Biochemist: The target is bacterial rhodocoxin, with this sequence: MPYVIYTHPNGERKEVEIPLGQNLMLGATAHGIDGIHGDCGGAMSCATCHVIIDDAFAALLPAPDDTENQMLDFTAAPREANSRLSCQIVMSDVLDGIAVRVADSQV

The starting minibinder is: PSQAQKIRAKRNFGRLIGRRSVEHGVSERRSLLFARYIARRIARKLGSAELGREYYRAVAETVRRLKAAQ

Predicted starting complex, target first:
Amino acid sequence: MPYVIYTHPNGERKEVEIPLGQNLMLGATAHGIDGIHGDCGGAMSCATCHVIIDDAFAALLPAPDDTENQMLDFTAAPREANSRLSCQIVMSDVLDGIAVRVADSQV
Amino acid sequence: PSQAQKIRAKRNFGRLIGRRSVEHGVSERRSLLFARYIARRIARKLGSAELGREYYRAVAETVRRLKAAQ
């Protein structure tokens, strides 16, 4: 089973198994990861699933599309170079073990 | 870019978000709530209340129009 490492702002780490094809926001909410809300279910209209991708995995992701790229400028926490909306990252074999940091705030 | 170009860009962004919100089954009430939060951040970060309002209006018009057609 593929897995994700979520690191919270306080340094707490949680390792979560998620199946191929599931997005990281749904994986987080299904496993009780605090700080990832996903209020809009992946529509990107709420910007409450902001994560920062670890450098080891950032190059393995496709670039954010235009909609995600624009919304990332208006997340509650400031955008960083590796910021993504986790509802837009879908688990695949190449992303197994992906490490993400949960943004400091979502609202 | 001119102010008119910035306004058009925010209207287009709002229309796209509104369409996605309806496609994902987000209620009108929640869509407008989220749009208000994002519009405030647009206004603050870009220094323009007008750009925030144009984003909000575009989301609201799109959501209302698409929901009415359902």

All structures and binding effects discussed here are computed predictions, not experimental measurements.

The first round swaps F to Y at position 13 of the binder. What happens?

Structural biologist: F13, in helix 1, rests against the target's Q70, M71 and F74. Predicted binding is far weaker with tyrosine. No reliable pose emerges, but the added hydroxyl may be poorly tolerated beside those nonpolar methionine and phenylalanine side chains.

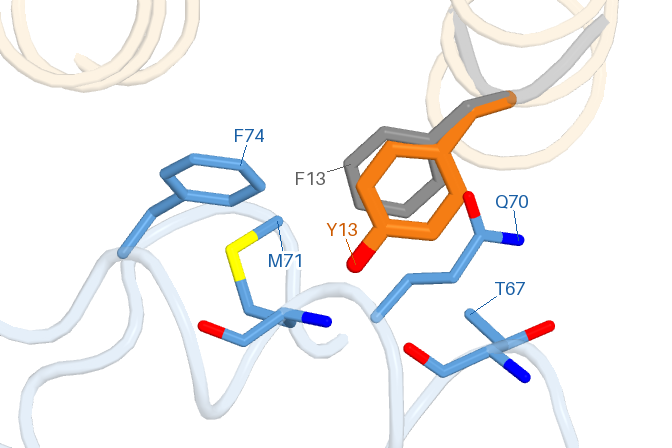
F to Y at position 13, overlaid on the earlier pose, with the old side chain gray, the new one orange, and target T67, Q70, M71 and F74 blue. In every panel, a dashed line is a polar contact in that particular model; the discussion ignores those that don't recur across predictions.

Biochemist: What about S to R at position 21?

Structural biologist: This helix 1 serine hydrogen-bonds to target S45. The variant underperforms badly in silico. Arginine still bonds to S45, but binder R20 trades its backbone bonds to target G42 and A43 for a salt bridge with D65, and binder H24 loses touch with G42. The bulkier residue probably disturbs the fit against this loop.

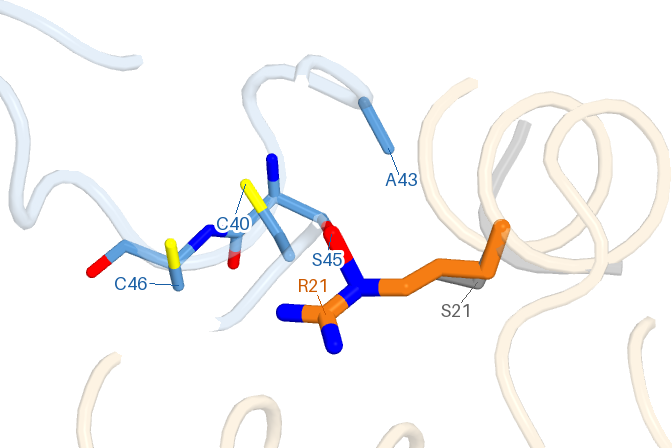
S to R at position 21, with target C40, A43, S45 and C46.

Biochemist: And I to M at position 42?

Structural biologist: I42, in helix 2, leans on target F74. Predicted binding is about the same, so isoleucine stays. Methionine keeps that contact, apparently an adequate nonpolar substitute, while binder F13 exchanges target F74 for T67.

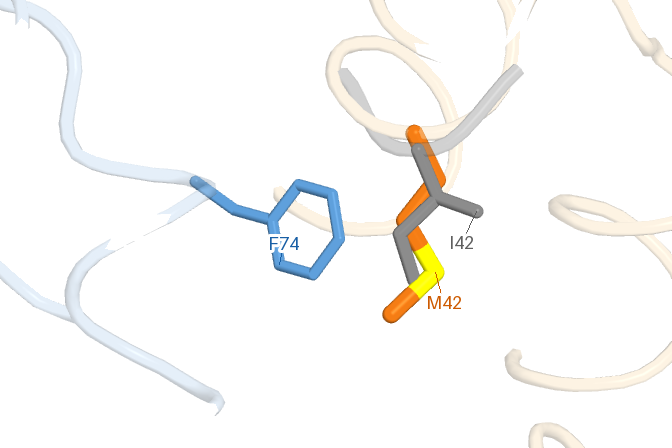
I to M at position 42, beside target F74.

Biochemist: How does K to N at position 45 fare?

Structural biologist: K45, in helix 2, only grazes target D73 and F74, yet the swap is computed to be highly unfavorable. The binder can no longer be placed with confidence. Asparagine may be too short here, though such faint starting contacts hardly explain so large an effect.

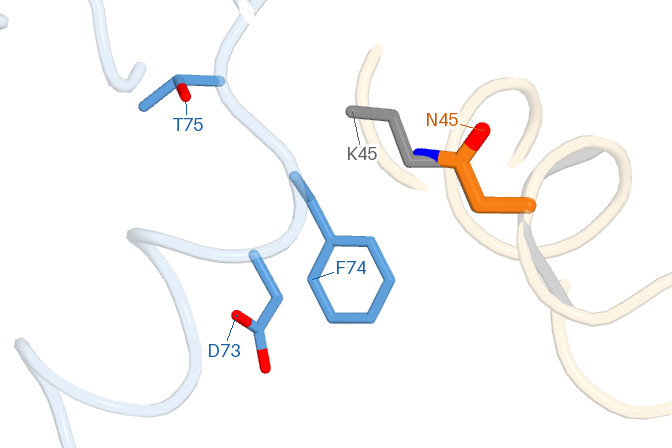
K to N at position 45, overlaid on the earlier pose, with target D73, F74 and T75.

Biochemist: What does F to D at position 13 do?

Structural biologist: It removes the ring lying against target Q70, M71 and F74, and is expected to reduce affinity sharply. There is no trustworthy pose to inspect, but burying a charge on that largely nonpolar patch would plausibly be costly.

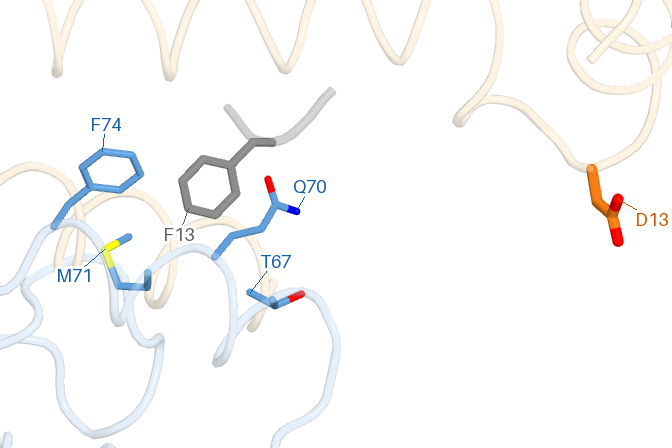
F to D at position 13, overlaid on the earlier pose, with target Q70, M71 and F74.

Biochemist: And F to L at position 13?

Structural biologist: The same contacts with target Q70, M71 and F74 are at stake. This variant outperforms the start in silico and becomes the best design so far. Leucine keeps Q70 and M71 while giving up F74, suggesting that a smaller nonpolar side chain sits more comfortably against this target helix.

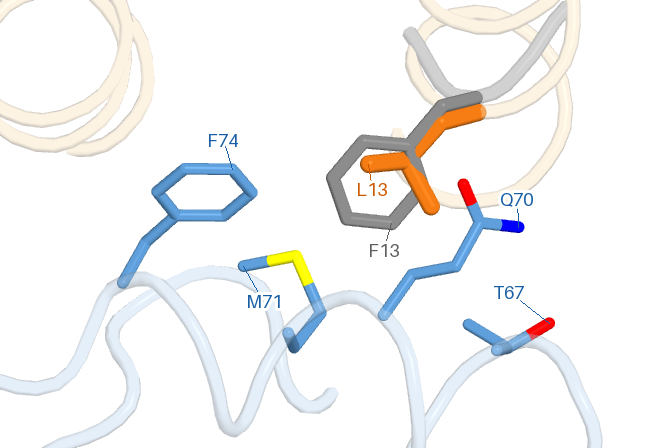
F to L at position 13, with target Q70, M71 and F74.

Biochemist: With L13 carried forward, what comes of R to F at position 20?

Structural biologist: R20, in helix 1, hydrogen-bonds to the backbone of target G42 and A43 and lies against A43 and M44. Predicted binding is much weaker, with no dependable pose. Phenylalanine cannot donate those bonds, and its rigid ring may fit the loop poorly.

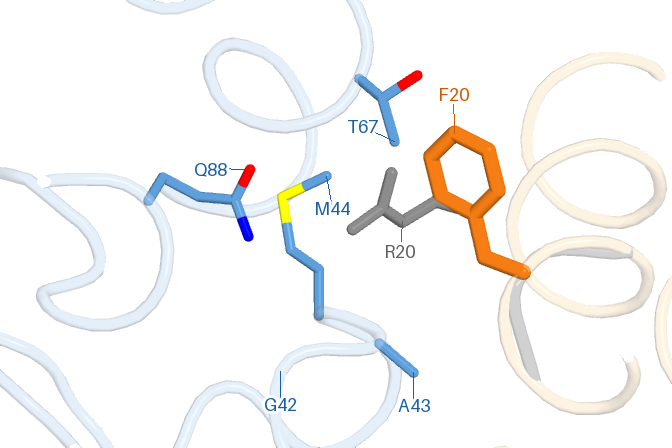
R to F at position 20, overlaid on the earlier pose, with target G42, A43 and M44.

Biochemist: How about R to E at position 30?

Structural biologist: R30, in helix 2, hydrogen-bonds to the backbone of target D39. Glutamate is computed to be very unfavorable. The binder's placement becomes uncertain, but the likely trouble is losing a hydrogen-bond donor while bringing negative charge near an aspartate.

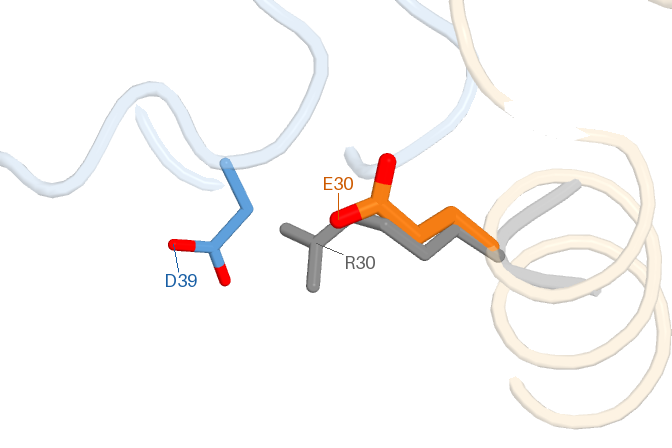
R to E at position 30, overlaid on the earlier pose, with target D39.

Biochemist: The next round swaps K to H at position 45. What follows?

Structural biologist: In the best design so far, K45 hydrogen-bonds to the backbone of target D73. Histidine underperforms in silico. It rests on target F74 without making that bond, perhaps because it lacks lysine's reach.

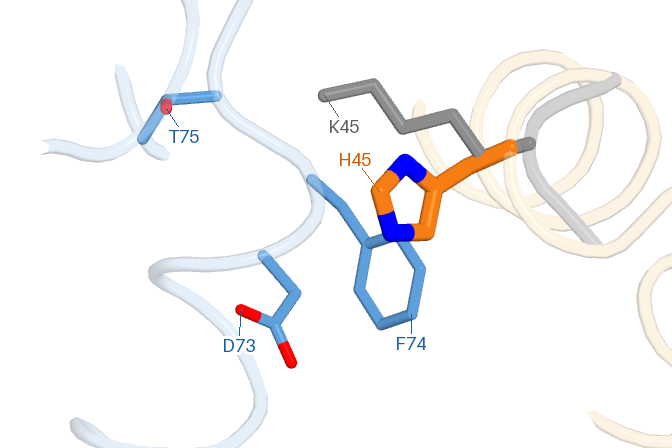
K to H at position 45, with target D73, F74 and T75.

Biochemist: What about Y to R at position 37?

Structural biologist: Y37, in helix 2, has no consistent contact with the target. The swap is expected to enhance affinity greatly, and it joins L13 in the best design so far. Arginine only brushes target D39, T48 and V107, so direct contacts don't explain the gain. Longer-range attraction to this acidic target is one possibility.

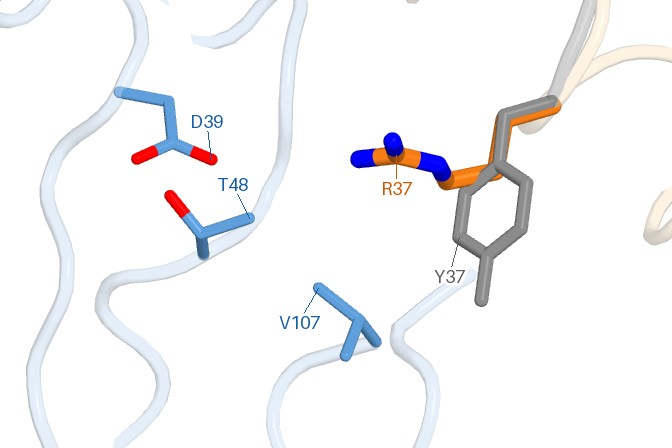
Y to R at position 37, with target D39, T48 and V107.

Biochemist: And L to E at position 16?

Structural biologist: L16, in helix 1, scarcely reaches target T67. Predicted binding is stronger with glutamate, so it is carried forward too. E16 settles against T67, while binder R20 releases the backbone of target G42 and A43 and forms a salt bridge with D65. The closer contact may help. R20's shift is harder to credit, since it also accompanies the unfavorable swap at position 21.

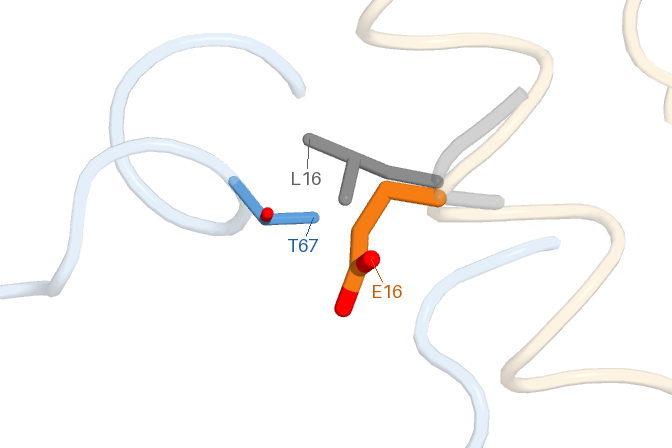
L to E at position 16, beside target T67.

Biochemist: With L13, E16 and R37 in place, how does I to V at position 42 compare?

Structural biologist: I42 still touches target F74. The swap is computed to be roughly neutral and isn't kept. Valine reaches the same ring, so a slightly smaller nonpolar group seems sufficient.

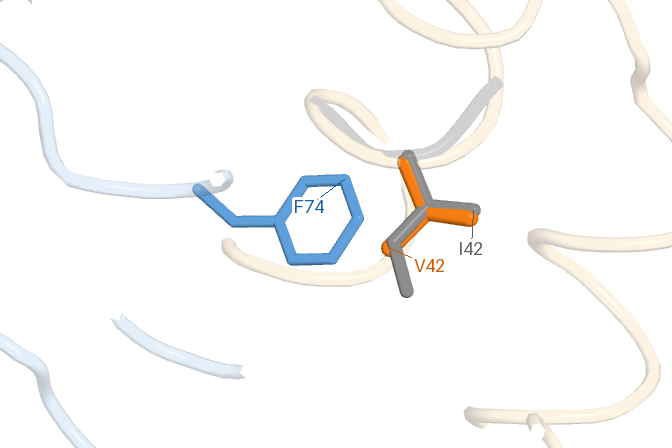
I to V at position 42, beside target F74.

Biochemist: What happens with R to V at position 20?

Structural biologist: R20 now lies along target A43 and M44 and pairs with D65. Valine is expected to reduce affinity. Only the A43 contact survives, which suggests that arginine's length and charged tip both contribute.

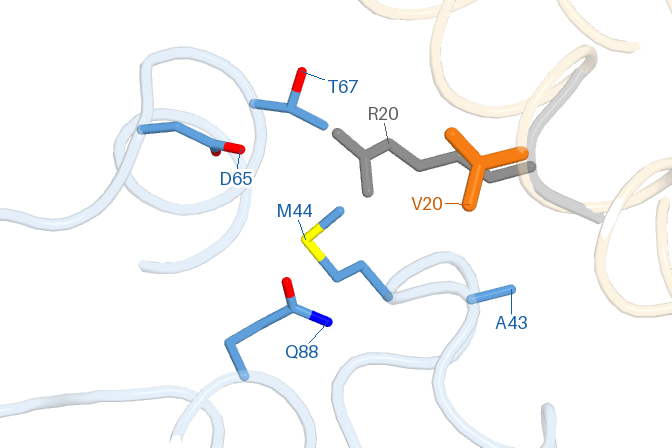
R to V at position 20, with target A43, M44 and D65.

Biochemist: And L to F at position 46?

Structural biologist: L46, in helix 2, sits against target F74. The variant performs about equally in silico, so leucine remains. Phenylalanine keeps the contact and binder I38 also reaches F74, but binder K45 now touches target D73 without bonding to its backbone. The gains and losses may cancel.

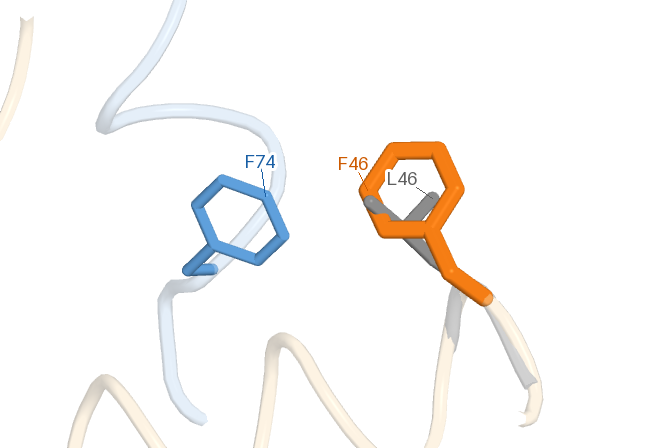
L to F at position 46, beside target F74.

Biochemist: What does I to L at position 17 change?

Structural biologist: I17, in helix 1, nestles among target M44, S45, T67 and M71. Predicted binding is essentially unchanged, and isoleucine is retained. Leucine meets the same residues, presumably filling the space similarly. Binder R20 returns from target D65 to the G42 and A43 backbone, and binder F34 loses contact with target S45.

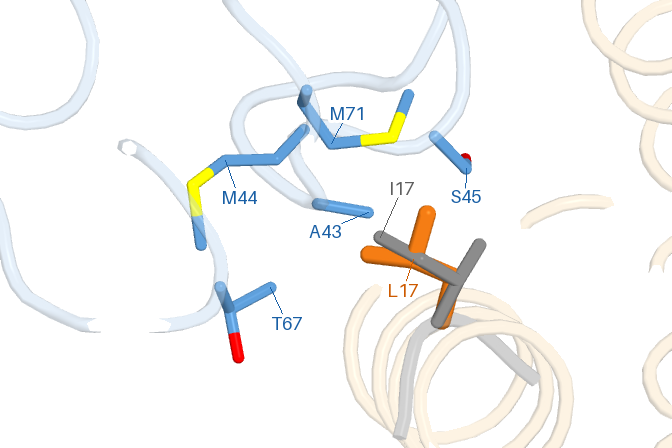
I to L at position 17, with target M44, S45, T67 and M71.

Biochemist: How about K to Q at position 45?

Structural biologist: Here K45 bonds to the backbone of target D73 and T75 and rests on F74. The swap is expected to leave affinity about level, so lysine stays. Glutamine preserves the D73 bond and F74 contact, while binder R20 again moves from target D65 to G42 and A43. Reach and hydrogen bonding may matter more than charge, although the shorter asparagine and histidine appear in different backgrounds.

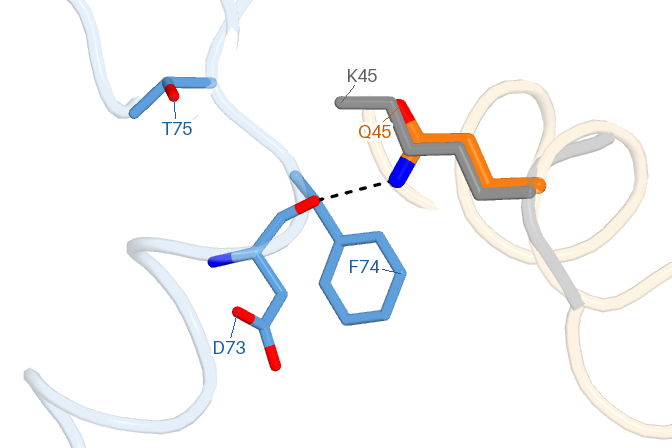
K to Q at position 45, with target D73, F74 and T75.

Biochemist: And I to K at position 42?

Structural biologist: Isoleucine supplies a nonpolar contact with target F74, and replacing it with lysine is computed to be unfavorable. Lysine still touches the ring, but binder S21 loses its bond to target S45, and binder R20 leaves target D65 for the G42 and A43 backbone. Since methionine and valine are tolerated, the charge is the likely problem.

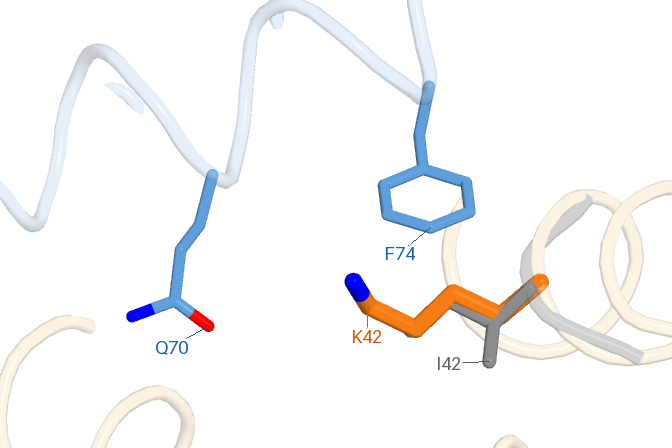
I to K at position 42, with target Q70 and F74.

Biochemist: What comes of L to H at position 13?

Structural biologist: L13 now contacts target T67, Q70 and M71. Predicted binding is weaker with histidine. It keeps Q70 and M71 but loses T67, and as with tyrosine and aspartate, polarity seems unwelcome here.

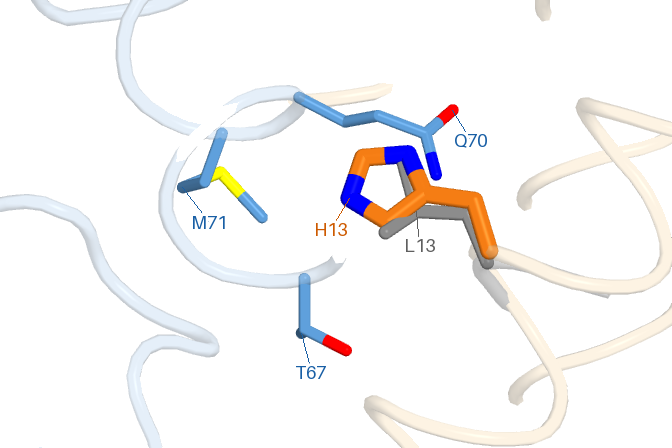
L to H at position 13, with target T67, Q70 and M71.

Biochemist: Which design comes out best overall?

Structural biologist: The one combining F to L at position 13, L to E at position 16 and Y to R at position 37. It far outperforms the start in silico, and its interface is confidently predicted. Its sequence is: PSQAQKIRAKRNLGREIGRRSVEHGVSERRSLLFARRIARRIARKLGSAELGREYYRAVAETVRRLKAAQ

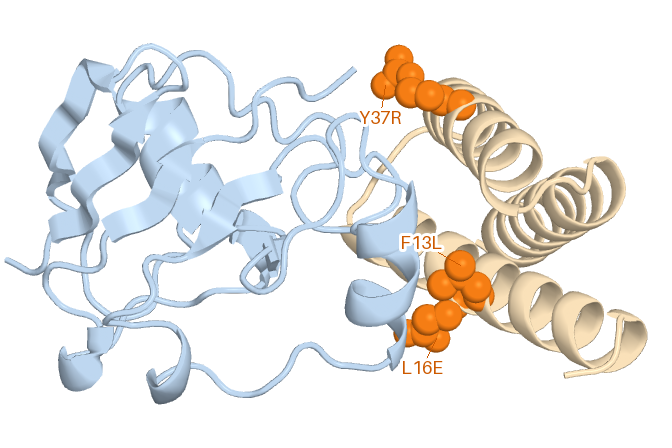
The whole final complex, with the target pale blue, the binder pale orange, and side chains that differ from the start as orange spheres.

Biochemist: So what does this target want from a binder?

Structural biologist: The predictions favor nonpolar side chains against the target helix bearing M71 and F74. On the binder, that means leucine at 13, isoleucine or leucine at 17, isoleucine, valine or methionine at 42, and leucine or phenylalanine at 46. Binder I38 and R41 also meet this helix, while H24, V26 and F34 cover the target loop from D39 to C46, though no swap probes their preferences.

Around that core, the predictions favor a small serine at binder position 21, arginines at 20 and 30 for polar contacts, and a long hydrogen-bond donor, lysine or glutamine, at 45. At the edge, they favor glutamate at 16 and especially arginine at 37. They argue against polar residues at 13, lysine at 42, a bulky arginine at 21, nonpolar replacements at 20, charge reversal at 30 and shorter polar side chains at 45.